# Minibinder recognition of the Thoeris protein ThsB

The target was the bacterial Thoeris protein ThsB, a TIR-like domain-containing protein.

Target sequence: MKKLKVFISFDYEHDLDIKNNFIAQSQNVDIPFIISDISIKDPISEKWKIEARNRIQKSDCMIVLCGESTKDAKGVAAEVSIAQELNKRYILIKGRKKKEVTKPLNSLSEDQIIKWKWKDILKEINNLK

Starting binder: GYKVLVYAKENKKGNLILFAKVIEPEEEDEVEDVQADGIFEFDKKTKKLKVLFINEEENSEEEVEEIYKKVYEYLKKLGLI

A model of the two together, with the target as the first chain:
Amino acid sequence: MKKLKVFISFDYEHDLDIKNNFIAQSQNVDIPFIISDISIKDPISEKWKIEARNRIQKSDCMIVLCGESTKDAKGVAAEVSIAQELNKRYILIKGRKKKEVTKPLNSLSEDQIIKWKWKDILKEINNLK
Amino acid sequence: GYKVLVYAKENKKGNLILFAKVIEPEEEDEVEDVQADGIFEFDKKTKKLKVLFINEEENSEEEVEEIYKKVYEYLKKLGLI
Repeated sequence: MKKLKVFISFDYEHDLDIKNNFIAQSQNVDIPFIISDISIKDPISEKWKIEARNRIQKSDCMIVLCGESTKDAKGVAAEVSIAQELNKRYILIKGRKKKEVTKPLNSLSEDQIIKWKWKDILKEINNLK
Repeated sequence: GYKVLVYAKENKKGNLILFAKVIEPEEEDEVEDVQADGIFEFDKKTKKLKVLFINEEENSEEEVEEIYKKVYEYLKKLGLI
């Protein structure tokens, strides 16, 4: 009964509230995964990329919390690219209820943003096994 | 919003975690599944309510006031305040 390790990617500059909401809810529901890492706050550099790669490699999958400016968040784009290079599965989640959100710049055309519904999120994570 | 529903779960510390959600009528059966609009921690001993999260970005001042009103009503109905 191992819980999957999840890396949380989000736009540090605009979407801290989305990340805080997600973590607070996930810690207070019975979920089959743990949040093992989150986006690194530091400026993008070679050291940043090495650290991000190590953390994403150690995770079982990545969740991207998509906000209005996610398409412009270079850190998220880099994390998505790293996940693609490592053949890590990732899930894009609509982080805003009433506002339109955007996909990460480096996401694939077939990548779909799913609604924030815990049953659907858990189903997607279980399917990544 | 249309409705503000509140429910609570007890954490490992014995405090109540309250979830407030602004929902559409068709979502009422799925209230635990949807994204929260407010998350609060209530300490039963000190009677202190801590705000863990409040969605001021997507809710009007009136909706936020309704969230707080419903949270206090919920606690009052439970006899905690």

All structures and binding changes described here were computed, and none was measured in the laboratory.

## The sheet face and flanking charges

The predicted affinity conferred by binder mutations I17S, F53Q and N59W trailed that of the parent, the starting binder. Serine kept little of the isoleucine's contact with target N28. Q53 hydrogen-bonded to the backbone of target D17, but gave up a ring that had covered D17 and N21. W59 lay against target K97 and K98, losing a hydrogen bond to the latter. Less nonpolar surface on the sheet may have been the cost.

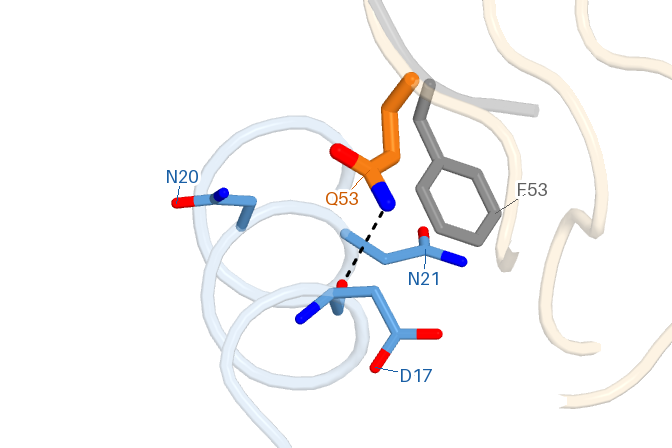
F53Q beside target D17, N20 and N21, with the old side chain gray, the new one orange and target residues blue. These views use one predicted model apiece and draw its polar contacts as dashes; the discussion ignores those that don't recur across predictions.

E30T, D37Q and E63A versus the parent gave a large predicted advantage to the parent. The original acids had formed salt bridges with target K117, K97 and K98, respectively. The variant could not be placed reliably, so its contacts were unknown, but these lysines probably need negative partners.

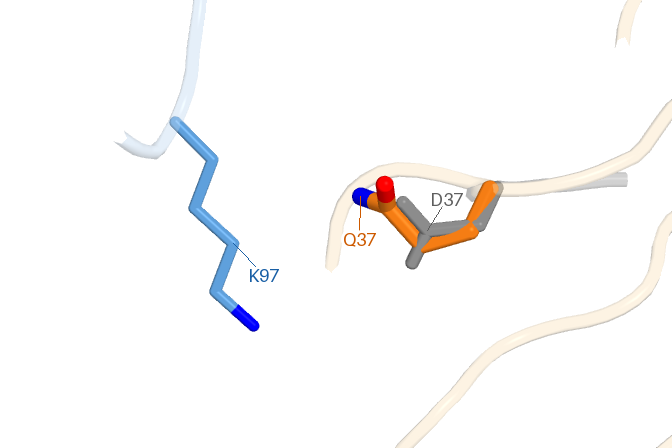
D37Q beside target K97.

## The loop beside target W116

The D33E, Q35E, I39V and E57W variant was modelled as a far weaker binder than the parent. E33 paired with target K117 instead of K119 and lost its main-chain hydrogen bond to W118. E35 still touched target W116 but no longer bonded to G95 or K97. The shorter V39 reached target A24 but not Q25, and W57 exchanged a salt bridge to target K99 for contact with D17.

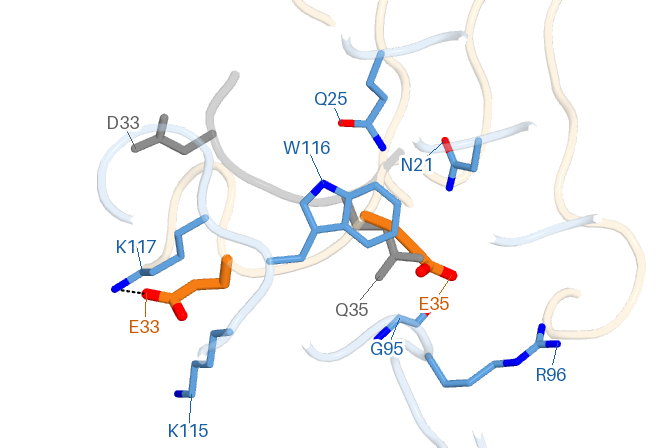
Q35E and D33E among target N21, Q25, G95, R96 and K115–K117.

In predicted binding, K21L, D29E and Q35P made the binder inferior to the parent. P35 still rested on target K97 and W116, but lacked the amide that had bonded to the backbone of G95. Binder positions 21 and 29 made little or no contact before or after, which suggested position 35 as the cause without proving it.

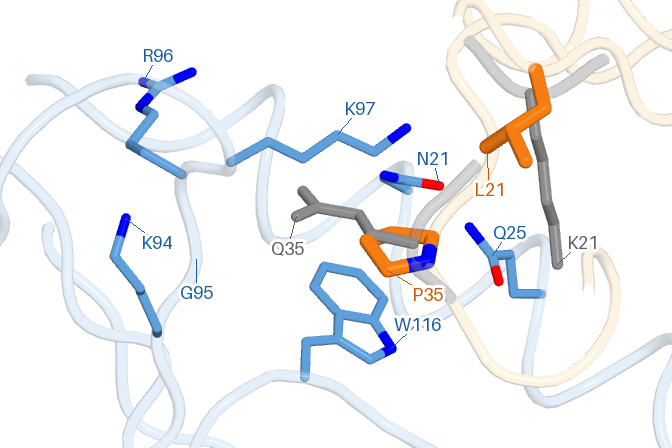
Q35P and K21L among target N21, Q25, K94–K97 and W116.

## The loop facing target G95–K99

F19I, I39V and E58V appeared, in the prediction, to impair binding severely. I19 preserved the contacts with target Q25 and N28, while V39 again fell short of Q25. Binder E58 had lain along target R96, K97 and K99 and hydrogen-bonded to the backbone of K97 and K98. Valine, with no carboxylate to accept such bonds, merely touched K98.

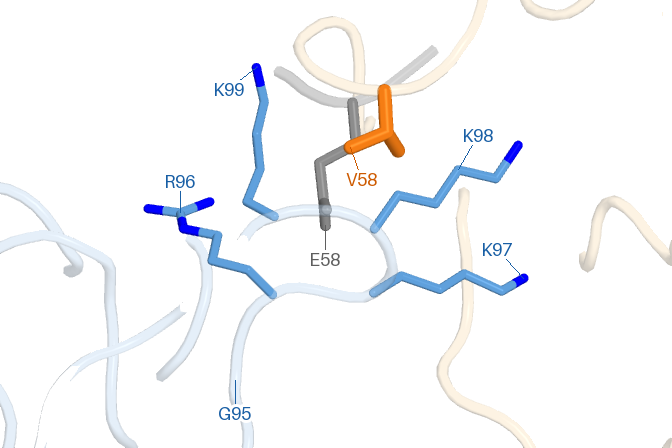
E58V beside target G95–K99.

Of the parent and the E30Y, V31T and E58D variant, the better predicted binder was the parent. D58 kept the hydrogen bonds to target K97 and K98, though its shorter chain missed K99. Y30 gave up the salt bridge to target K117, and position 31 stayed clear of the target. Keeping an acid at 58 was not enough in this combination.

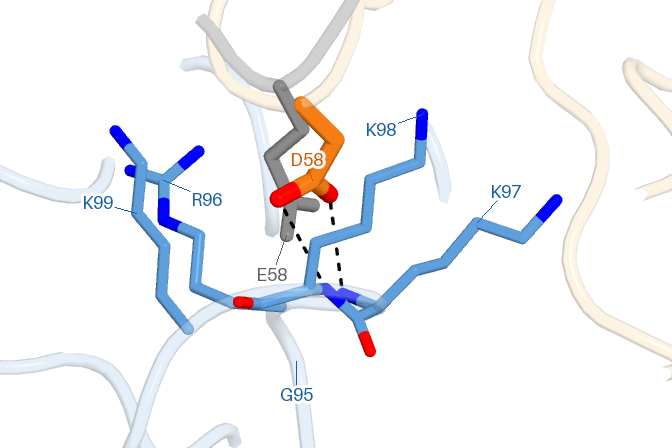
E58D beside target G95–K99.

The computed affinity conferred by V34M, D37N and E58Y fell below the parent's. M34 added contact with target K97 and a backbone bond to Q25. However, neutral N37 lost the salt bridge to target K97, and Y58 replaced the glutamate's network with a hydrogen bond to the backbone of target G95. Removing acids from this basic patch probably outweighed the gains.

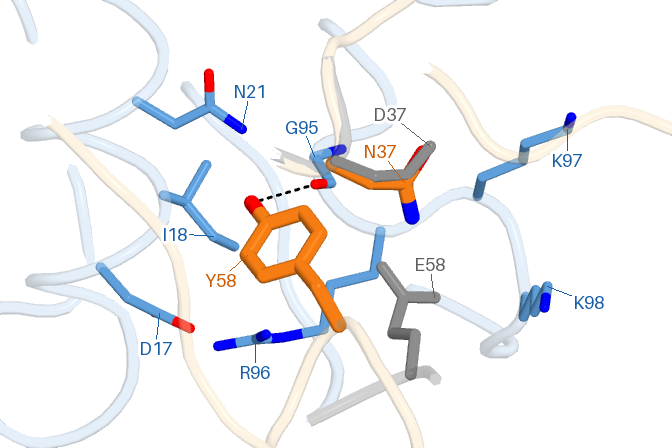
E58Y and D37N among target D17, I18, N21 and G95–K98.

F19T, E30D, A36S and E58K versus the parent left the parent far ahead in predicted binding. No dependable arrangement of the complex emerged. Plausibly, K58 was repelled by target R96–K99 and T19 was too small to cover Q25 and N28, but the mutations could not be separated.

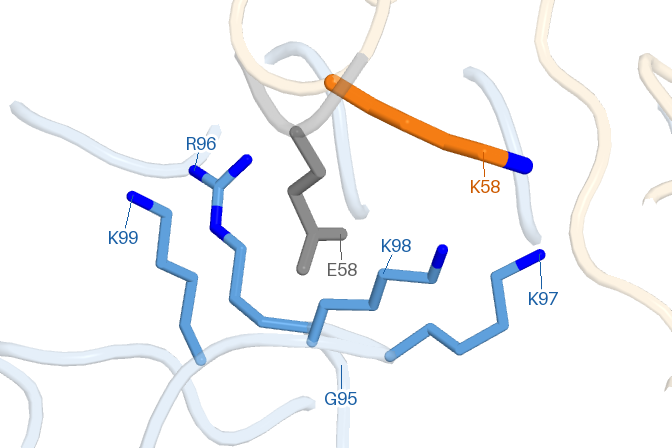
E58K beside target G95–K99.

## The loop facing target Q25

The V31P, D33L and A36P variant was predicted to bind more strongly than the parent, and replaced it. P36 kept alanine's backbone bond to target N21 and lost that to Q25, but laid its ring against both residues. L33 surrendered the salt bridge to target K119 while retaining the main-chain bond to W118, and P31 newly grazed Q25. Binder E32 and Q35 gained backbone bonds to target Q25 and W116, respectively. The prolines may have stiffened the loop in a shape suited to this pairing.

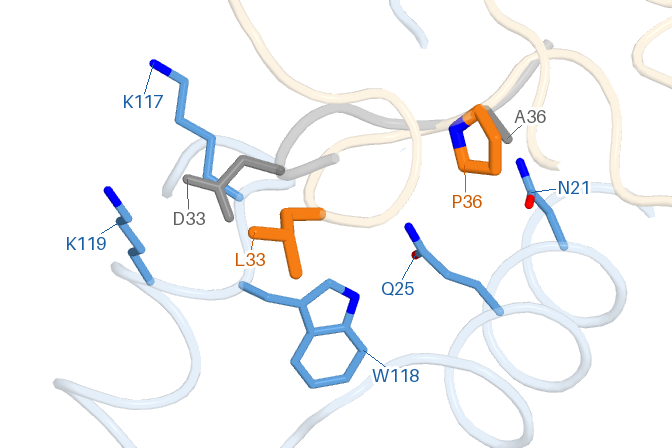
D33L and A36P among target N21, Q25 and K117–K119.

In modelled binding, E32K, V34L and N59V made the binder inferior to its new parent. K32 kept the backbone bond to target Q25 but lost the glutamate's contacts with V29 and D30, an acid that might have been expected to suit lysine. L34 behaved like valine, and position 59 remained marginal. Elsewhere, binder I17, Q35 and I39 slipped off target N28, K97 and A24, respectively, hinting at a shifted fit.

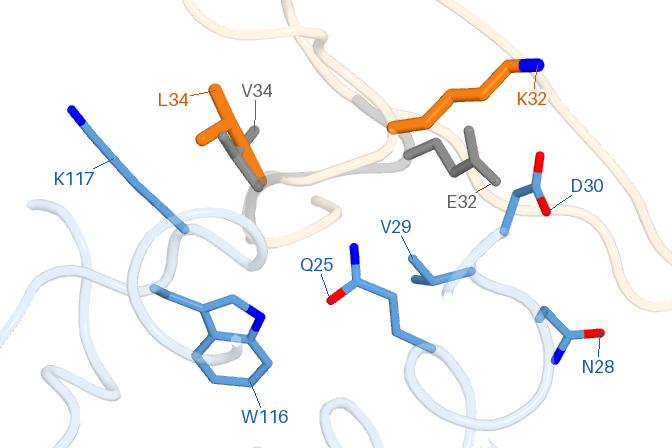
V34L and E32K among target Q25, N28–D30, W116 and K117.

E32S, N55S and E57V appeared to improve predicted binding, and this variant became the parent. Serine also kept only the bond to target Q25, so losing the V29 and D30 contacts need not be harmful. S55 lost asparagine's faint contact with target K97. V57 settled against target D17, which glutamate had only brushed, perhaps relieving repulsion between acids.

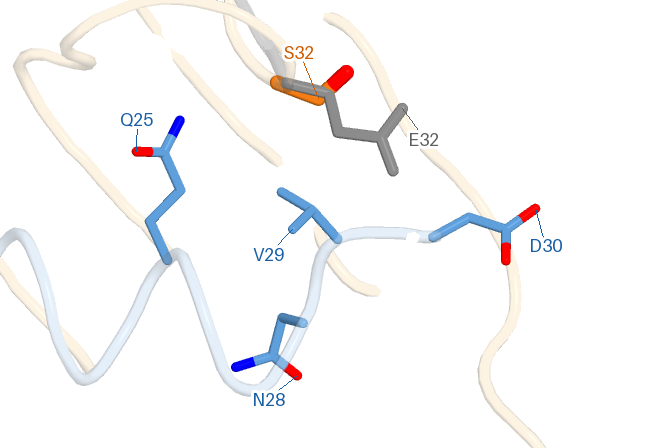
E32S beside target Q25 and N28–D30.

## The strands facing target D17–D30

Between the parent and the K9R, K48E and S55D variant, neither was clearly the better predicted binder, and the parent stayed. Where lysine had skimmed the surface, R9 hydrogen-bonded to the backbone of target N28 and formed a salt bridge with D30. Position 48 remained out of contact, while D55 put a like charge near target D17. Attraction and repulsion may have cancelled.

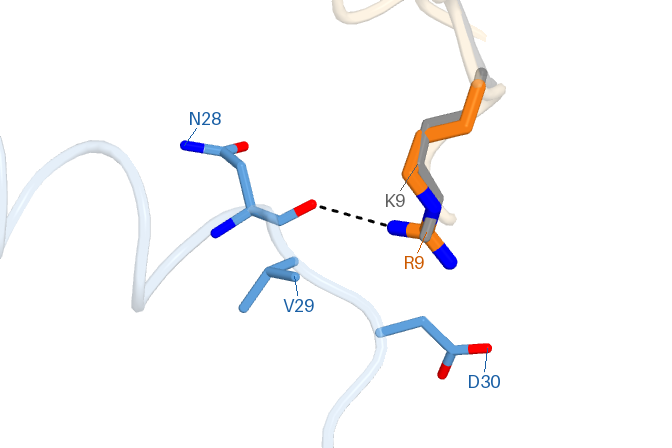
K9R beside target N28, V29 and D30.

The predicted affinity conferred by F19Y, D29E and N59E was lower than the parent's. Both glutamates turned marginal contacts into salt bridges, E29 with target K117 and E59 with K97 and K98. Y19, however, largely lost phenylalanine's fit against target Q25 and N28. Exposed salt bridges compete with water and may not have repaid that loss.

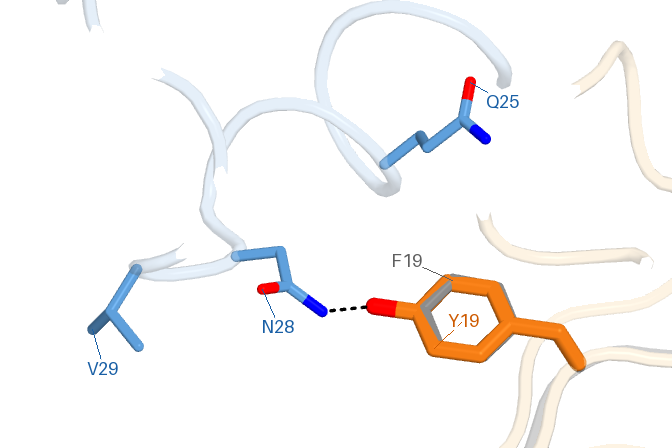
F19Y beside target Q25, N28 and V29.

K9N, F19Y and F53N versus the parent gave the parent a wide predicted lead. Position 9 remained marginal, and Y19 touched target Q25 but not N28. Binder F53 had spanned target D17, N20 and N21, whereas N53 reached only N21. Even this polar helical surface seemed to favor broad nonpolar rings.

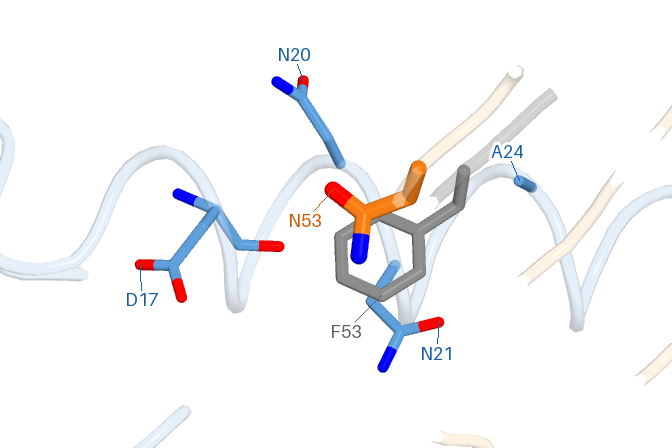
F53N beside target D17, N20, N21 and A24.

The K9R, K21L, D29E and K44P variant was computed to be a stronger binder than the parent, and was carried forward. R9 again engaged target N28 and D30, this time without D55 in the binder. The longer E29 reached target K117, L21 removed a positive charge near target K97, and position 44 stayed away from the interface. Better charge matching was the likely reason, though no mutation was tested alone.

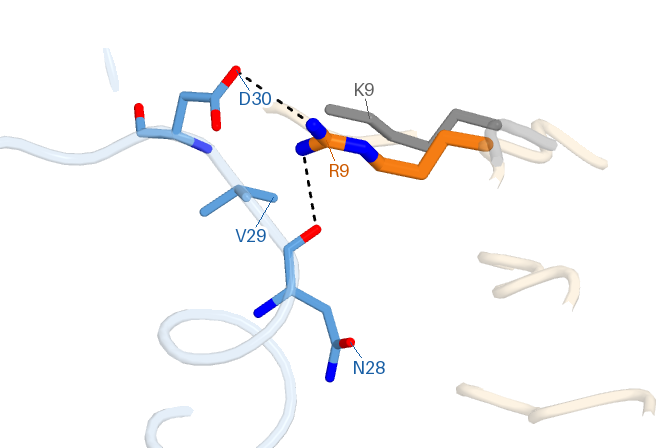
K9R beside target N28, V29 and D30.

In expected binding, R9L, I17M, I39Y and L52I made the binder far inferior to that parent. L9 lost arginine's bonds to target N28 and D30, M17 only grazed N28, and position 52 remained peripheral. Y39 added hydrogen bonds to target A24 and N28, but its bulk may have crowded its neighbors: binder F19 lost target N28 and V29, and binder P36 lost Q25.

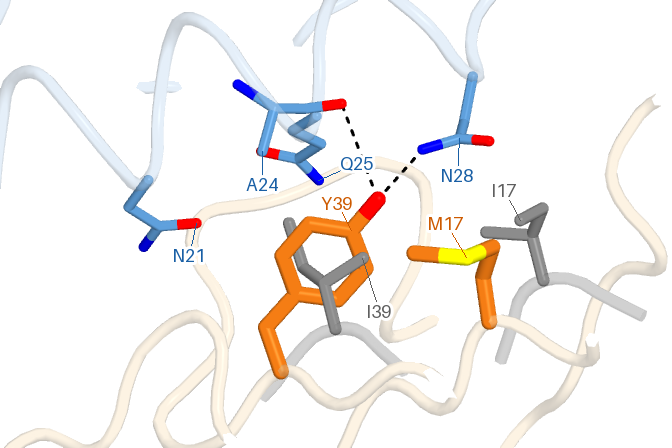
I39Y and I17M among target N21, A24, Q25 and N28.

## What ThsB asks of a binder

The best design combined K9R, K21L, D29E, V31P, E32S, D33L, A36P, K44P, N55S and E57V. It had a confidently modelled interface and was predicted to bind far better than the starting binder.

Final binder: GYKVLVYARENKKGNLILFALVIEPEEEEEPSLVQPDGIFEFDPKTKKLKVLFISEVENSEEEVEEIYKKVYEYLKKLGLI

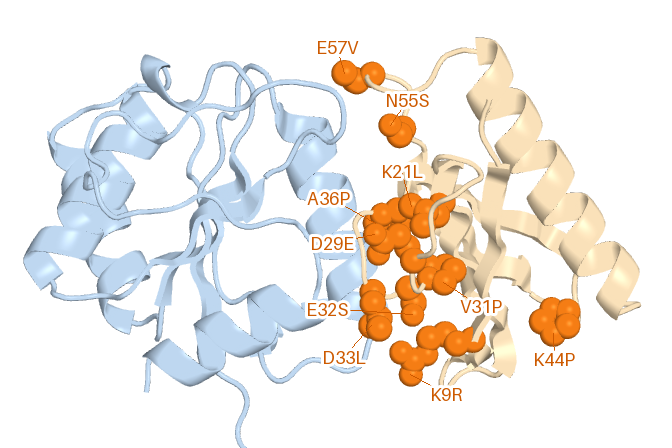
The final complex, with the target pale blue, the binder pale orange and side chains that differ from the start as orange spheres.

Although mutations were always tested in groups, the predictions favored a consistent arrangement. Nonpolar binder residues I17, F19, P36, I39 and F53 covered the target's helical face from D17 to N28. The backbone of binder residues 32–36 bonded to target N21, Q25, W116 and W118, with the Q35 amide reaching G95. Around these, binder D37, E58 and E63 met target K97 and K98, binder E29 met K117, and binder R9 met D30.

The predictions disfavored designs that made the sheet's contact residues smaller or more polar, put tyrosine at 19 or 39, or replaced Q35, D37 or E58. They also suggested keeping acids away from target D17 and bases away from K97. Added salt bridges or hydrogen bonds did not rescue designs whose nonpolar fit had loosened.